Q: The target is a response regulator from Nitrospira.

Target sequence: MSIPSVFVVDDDEVVRLNIGKKLSRLHCSVRAFESGEALMEFLRDYRDEPDVILVDYKMGGMNGVETLQAIRKFSSVPAIIFTAYEGRIDPQEIKEIGNCEVMIKTVDLHNLSHMVNGVMALRNLRKVDCWVDTGGLPT

Starting binder: SKKNRLRPLHFLLRQGWQVFQKQGNARKFVVFLNYLASQFKEAGETKVSQQAEKFARDVARHPKDRKLLRKDFEKLKALAEAAIAAQ

Predicted complex (target, then binder):
């Protein structure tokens, strides 16, 4: 059983490290990015997507909404925008991005554990039967 | 921080519905909806939980009734949104 894969995007190194440590304690594979631009370049180069992207709203370059809008040109990967500024995000923009939700930025282990459990439930729903997923190769 | 408990569940509901519409795996979707029901109940949202349980039963009994299941989904979605807005 593969562990959950989470991409974290935040231009604050301390926040990236703290979230990364907590998610690792929850048995997630974590990759962290310092900008929306870095995430976008990575997703274009790789075929494997995470189970979920956590992206900070307020970043120096592309903000979290702009980052997801750019990614949606080539990916539908589920995303959560972390924001301290809920009132600054137009709900219509979230709807137009699709496969996206907003959370108030609070990084306690309890809320992260609930998120991980939810990501696992969604991944189990998406999973195709094992012998089908092996591309027809005998095991 | 009940919004931080409920918003991911609302997100998961929307994502799970898209997966079910594409794959049509009723058995896995029933399991997923019952998971959501338990989480809404733990969050204190009994009405939302009960609708999720009804939706799961309808998926199990009528997996190809697209009109019924869309109606169930929209009702559950609306209840979850109302619960979030009340916070």
């Amino acid at each position: 059983m593969s562990i959950p894969s989470v991409f974290v995007v935040d231009d604050d190194e301390v926040v990236r490290l703290n979230i990364g440590k907590k998610l690792s304690r929850l048995h997630c594979s974590v990759r962290a990015f310092e900008s929306g631009e870095a995430l976008m370049e990575f997703l274009r180069d790789y075929r494997d997507e995470p189970d979920v992207i956590l992206v900070d709203y307020k970043m120096g370059g592309m903000n979290g909404v702009e980052t997801l809008q750019a990614i949606r040109k080539f990916s539908s990967v589920p995303a959560i925008i972390f924001t301290a500024y809920e009132g600054r995000i137009d709900p219509q923009e979230i709807k137009e991005i699709g496969n996206c939700e907003v959370m108030i930025k609070t990084v306690d282990l309890h809320n992260l554990s609930h998120m991980v459990n939810g990501v696992m439930a969604l991944r189990n729903l998406r999973k195709v039967d094992c012998w089908v997923d092996t591309g027809g190769l005998p095991t | 921080s009940k919004k931080n408990r409920l918003r991911p569940l609302h997100f998961l509901l929307r994502q799970g519905w898209q997966v079910f519409q594409k794959q049509g795996n009723a058995r896995k979707f029933v399991v997923f909806l019952n998971y959501l029901a338990s989480q809404f109940k733990e969050a204190g949202e009994t009405k939302v939980s009960q609708q999720a349980e009804k939706f799961a039963r309808d998926v199990a009994r009528h997996p190809k009734d697209r009109k019924l299941l869309r109606k169930d989904f929209e009702k559950l979605k609306a209840l979850a949104e109302a619960a979030i807005a009340a916070q």

A: All structures and binding effects discussed here are computed, with none measured.

Q: The first trial is R5E. The binder's Arg5 rests against the target's His114 and hydrogen-bonds to it. What happens?

A: The edit is predicted to be harmful, so Arg5 stays. Glu5 bonds to the target's His110 instead, which apparently cannot make up for leaving His114.

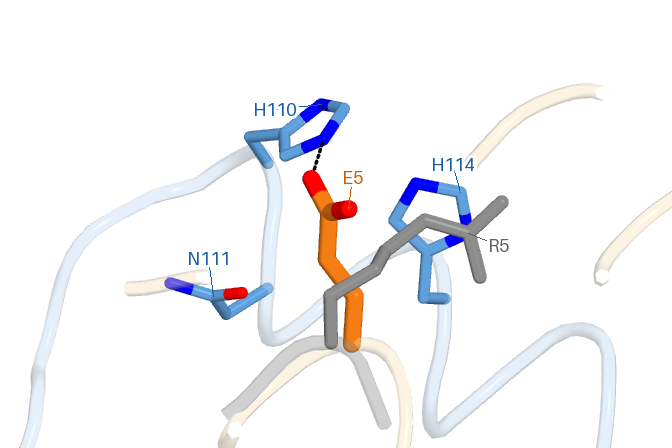
R5E near the target's His110, Asn111 and His114, with the old side chain gray, the new one orange and target residues blue. Dashes in these pictures mark polar contacts in a single prediction; only those that persist from model to model count as bonds in the text.

Q: What about F32Y with K75E? In the binder's second helix, Phe32 touches the target's Ala121, Leu122 and Leu125; Lys75, in the fourth, has no lasting target contact.

A: Together they are predicted to be helpful, and both enter the best design so far. Tyr32 covers the same hydrophobic patch and Glu75 makes no lasting contact, so this trial cannot say which edit matters.

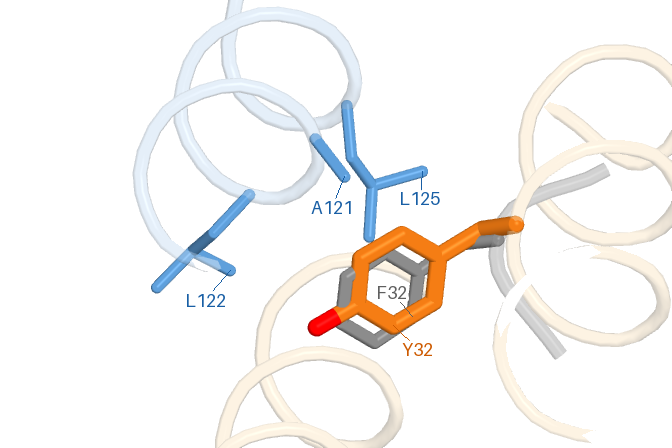
F32Y beside the target's Ala121, Leu122 and Leu125.

Q: Next is V19Y. The binder's Val19 lies against the target's Leu125 and Arg126.

A: This is predicted to be harmful and is dropped. Tyr19 keeps both neighbors and bonds to Arg126's backbone, but the binder's Gln23 loses its own bond there. The bulky ring may just displace an existing partner.

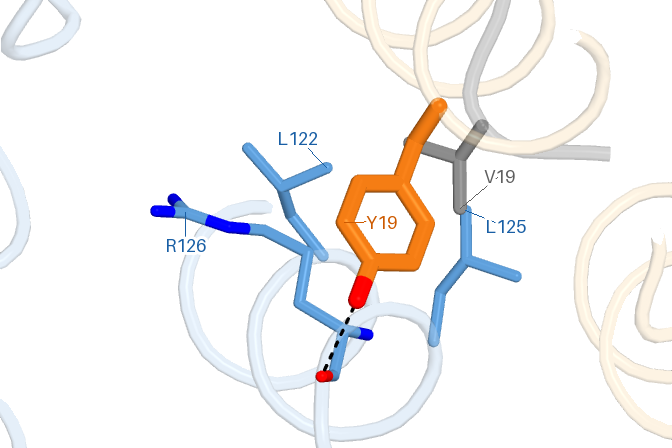
V19Y with the target's Leu122, Leu125 and Arg126.

Q: And Y32H, replacing the binder ring that covers the target's Ala121, Leu122 and Leu125?

A: It is predicted to be very harmful, so Tyr32 remains. His32 reaches only Leu125, while the binder's Phe29 loses that leucine and its Tyr35 loses the target's Gly118. A smaller, more polar ring probably covers this hydrophobic surface poorly.

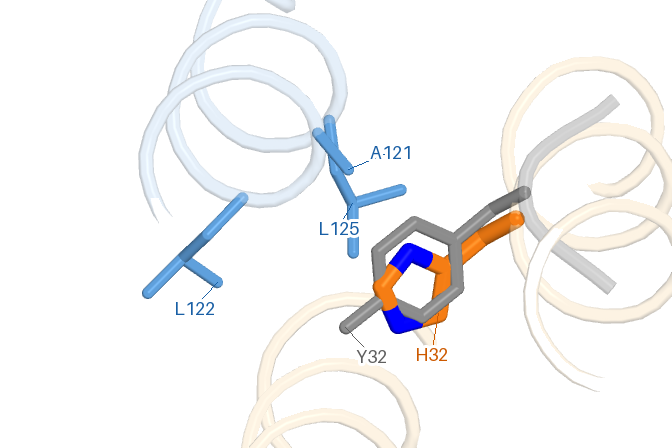
Y32H facing the target's Ala121, Leu122 and Leu125.

Q: Suppose Y32F comes with Q39E. The binder's Tyr32 sits on that same patch, and its Gln39 grazes the target's His114.

A: The pair is predicted to be harmful, and neither is kept. Phe32 holds the patch and Glu39 bonds to His114, but the binder's Arg5 loses its bond to that histidine and its Lys28 loses one to the target's Asn124. Competition for His114 is possible, though either edit could be responsible.

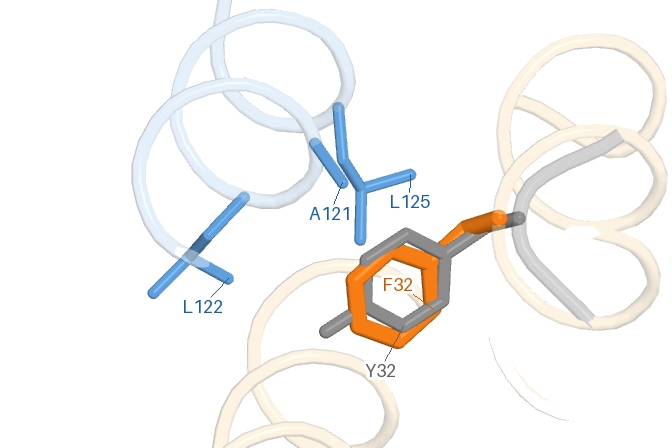
Y32F against the target's Ala121, Leu122 and Leu125.

Q: How do P8A and F11L fare? In the binder's first helix, Pro8 touches the target's Met103, and Phe11 its Asn99, Cys100 and Glu101.

A: They are predicted to be harmful together and are discarded. Ala8 hardly reaches Met103, and Leu11 loses Glu101. Both side chains shrink, likely leaving the target's strand less covered despite new hydrogen bonds nearby, but their effects cannot be separated.

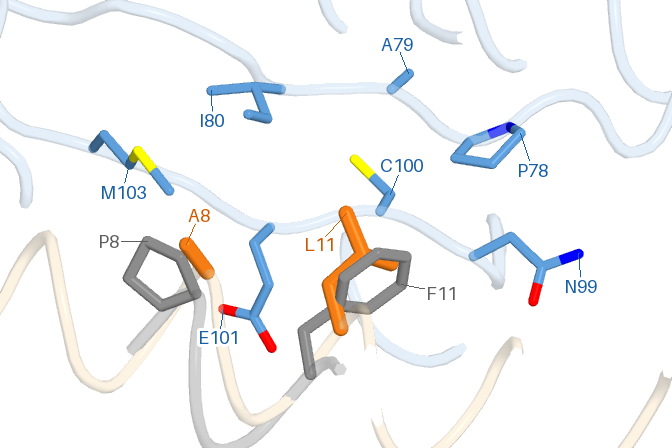
P8A and F11L near the target's Asn99, Cys100, Glu101 and Met103.

Q: What does F11R do to the binder position that spans the target's Asn99, Cys100 and Glu101?

A: The prediction is that it is strongly harmful, so Phe11 stays. Arg11 forms a salt bridge with Glu101 but leaves the other two, and the binder's Arg14 loses its bridge to that glutamate. The edit seems to give up broad ring contact for a charge pair already supplied.

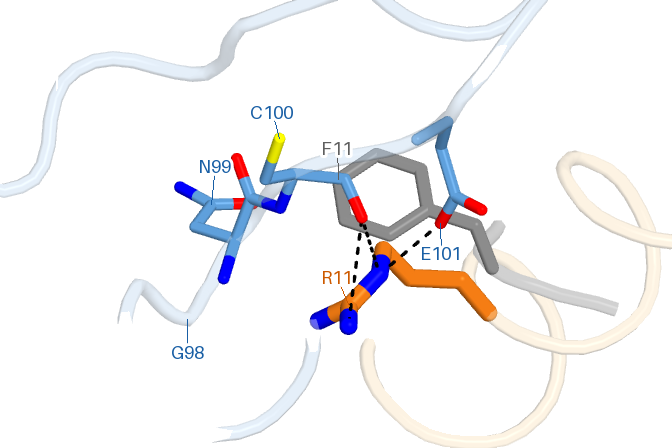
F11R beside the target's Asn99, Cys100 and Glu101.

Q: Now Y32F alone, removing the hydroxyl from the binder ring on the target's Ala121, Leu122 and Leu125?

A: That is predicted to be harmful, which isolates a benefit of Tyr32, and the tyrosine is retained. Phe32 touches the same residues, although the binder's Gln15 loses a bond to the target's Arg126. The ring's own contacts do not explain the preference.

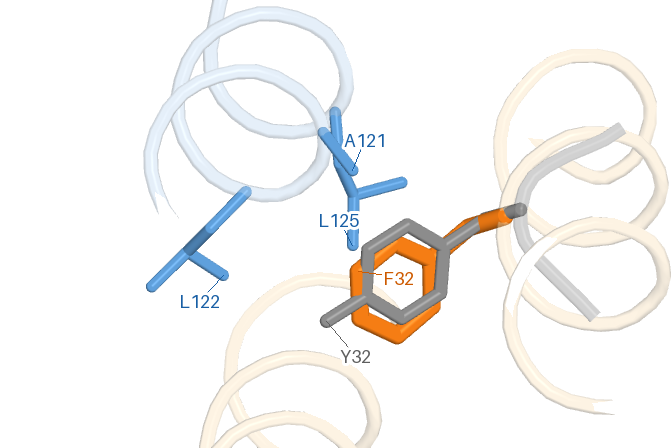
Y32F with the target's Ala121, Leu122 and Leu125.

Q: Then comes N25I, at a binder loop residue with no consistent target contact.

A: It is predicted to be harmless, with essentially no change, and is not adopted. Ile25 finds no consistent partner either, so its hydrophobic side chain presumably has little to bury against.

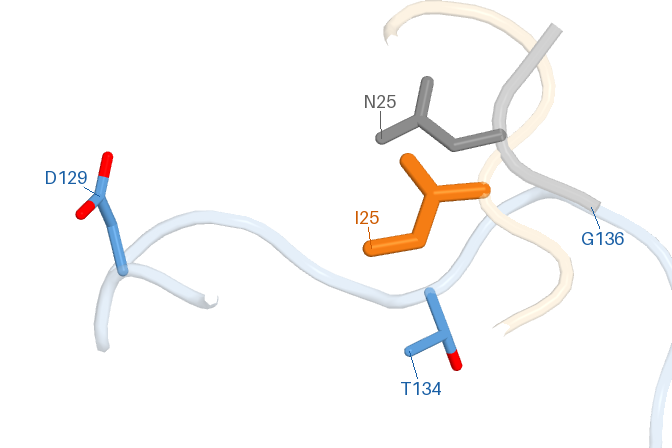
N25I near the target's Asp129, Thr134 and Gly136.

Q: What of R7I? The binder's Arg7 forms a salt bridge with the target's Glu86 and leans on its Glu101.

A: Isoleucine here is predicted to be harmful, and Arg7 is kept. Ile7 still touches Glu101 but cannot pair with Glu86. This acidic area probably suits a positive charge.

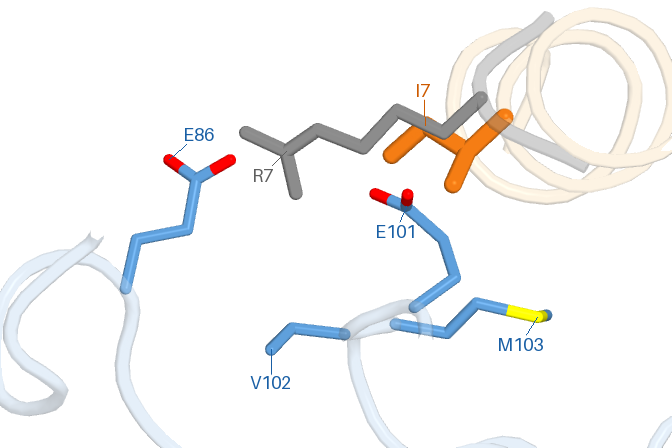
R7I near the target's Glu86 and Glu101.

Q: Take V19T with K28L. The binder's Val19 touches the target's Leu125 and Arg126, while its Lys28 bonds to the backbones of the target's Asn124 and Lys127 and pairs with Asp129.

A: The combination is predicted to be harmful and is set aside. Thr19 keeps its neighbors and adds a bond to Arg126; Leu28 only touches Leu125. Losing lysine's polar network is a plausible cause, but neither edit is tested alone.

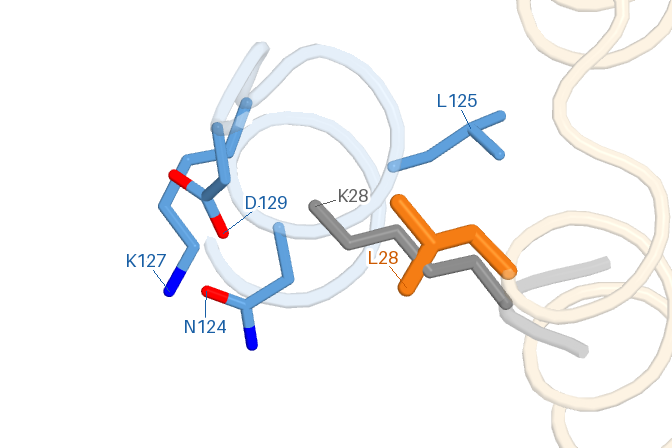
K28L among the target's Asn124, Leu125, Lys127 and Asp129.

Q: And I84V? Ile84, in the binder's fourth helix, has no stable contact with the target.

A: This edit is predicted to be helpful and joins the best design so far. Val84 is also away from the target. The binder's Gln15 gains contact with the target's Asn99, but that also happens in losing trials, so the contacts leave the gain unexplained.

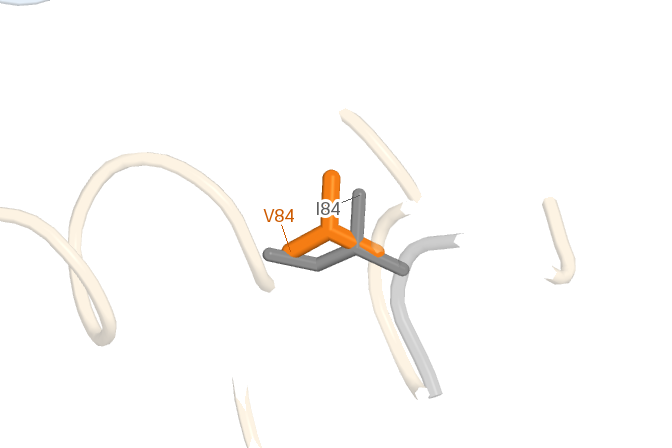
I84V, with no target residue close enough to draw.

Q: How about N4Q? The binder's Asn4 nestles against the target's Met103 and Ile104 and hydrogen-bonds to the latter's backbone.

A: Though chemically conservative, it is predicted to be very harmful, so Asn4 stays. Gln4 keeps Ile104 and the bond but loses Met103, and the binder's Arg7 slips off the target's Glu101. The extra methylene likely spoils a close fit.

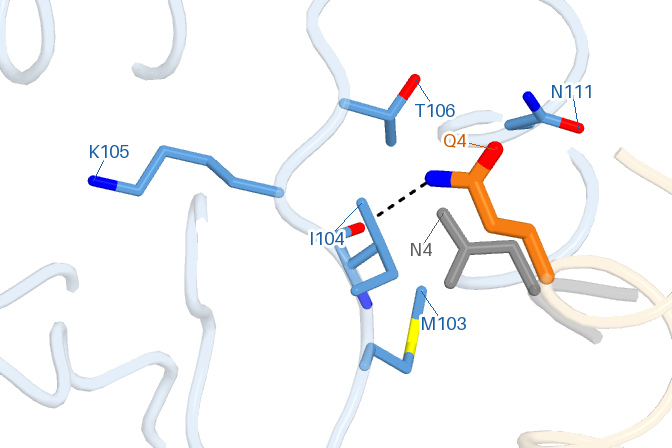
N4Q beside the target's Met103 and Ile104.

Q: Next, Y35R. The binder's Tyr35 lies over the target's Gly118 and Ala121, bonding to the glycine's backbone.

A: Arginine is predicted to be severely harmful and is not carried forward. Arg35 retains only Ala121, and the binder's Arg5 loses its bond to the target's His114. Glycine leaves the helix surface open, which probably suits a flat ring better than a flexible, charged chain.

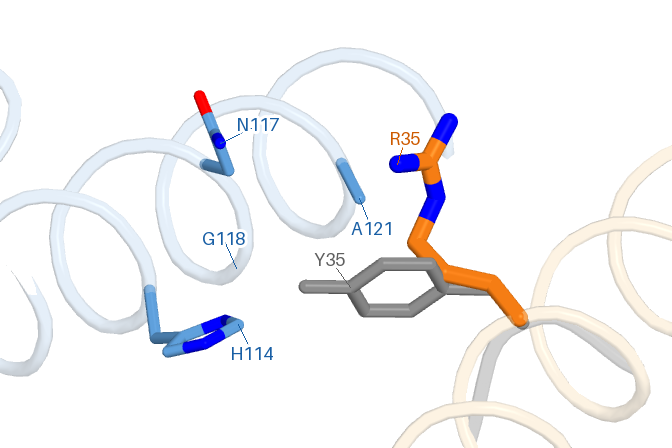
Y35R near the target's Gly118 and Ala121.

Q: What about N4T, at the binder asparagine that touches the target's Met103 and bonds to its Ile104?

A: The change is predicted to be highly harmful, leaving Asn4 in place. Thr4 loses both partners and only brushes the target's Asn111. With glutamine also faring badly, the site seems to need both asparagine's length and its amide.

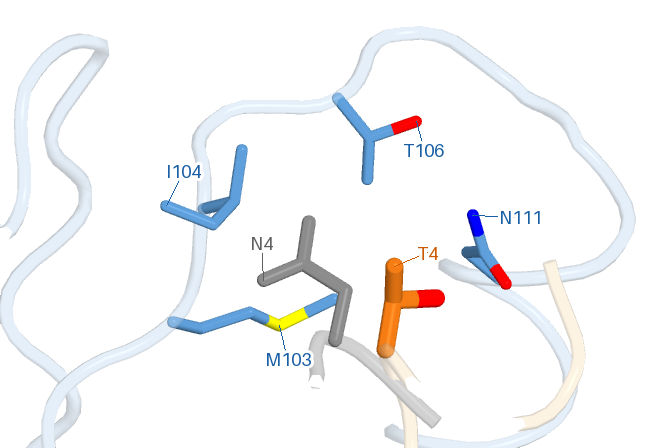
N4T with the target's Met103, Ile104 and Asn111.

Q: And P8F, where the binder's Pro8 touches only the target's Met103?

A: It is predicted to be helpful and is kept. Phe8 reaches the target's Ile80, Met103, Met115 and Gly118, and the binder's Phe11 gains Ile80 while leaving Asn99. The ring likely fills a hydrophobic hollow between strands and helix that proline leaves mostly empty.

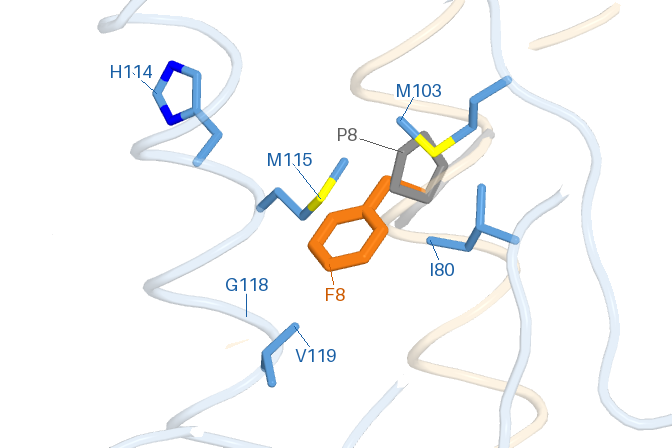
P8F among the target's Ile80, Met103, Met115 and Gly118.

Q: Which design is best overall?

A: The one carrying P8F, F32Y, K75E and I84V. It is predicted to bind far better than the start, with a confidently modelled interface.

Final binder: SKKNRLRFLHFLLRQGWQVFQKQGNARKFVVYLNYLASQFKEAGETKVSQQAEKFARDVARHPKDRKLLRKDFEELKALAEAAVAAQ

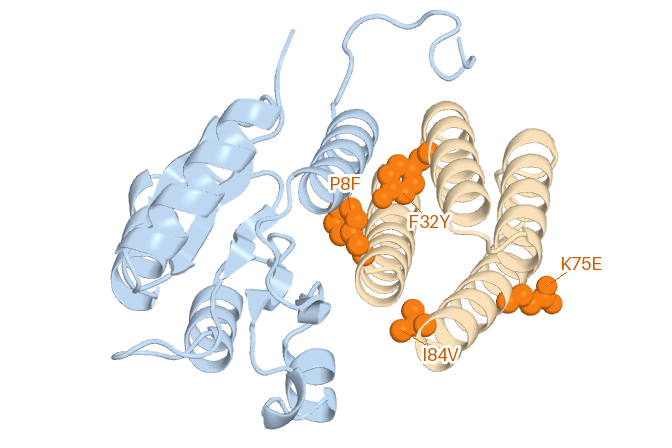
The final complex, with the target pale blue, the binder pale orange and side chains that differ from the start as orange spheres.

Q: What does this target want from a binder?

A: The predictions favor aromatic rings, mostly on hydrophobic surfaces, along the binder's first two helices. Phe8 fills the space by the target's Ile80, Met103 and Met115, with Phe11 alongside. Tyr32 covers the target's Ala121, Leu122 and Leu125, and Tyr35 lies over its Gly118.

Around these, they favor well-fitted polar residues: the binder's Asn4 at the target's Ile104 backbone, Arg5 at His114 and Arg7 at Glu86. The binder's Lys28 probably belongs near the target's Asp129, though that evidence comes from a paired edit.

They disfavor arginine at binder positions 11 and 35, histidine or phenylalanine at 32, glutamine or threonine at 4, tyrosine at 19, and removing the positive charge at 5 or 7. A new hydrogen bond or salt bridge appears to offer little when it displaces an existing one or costs close packing.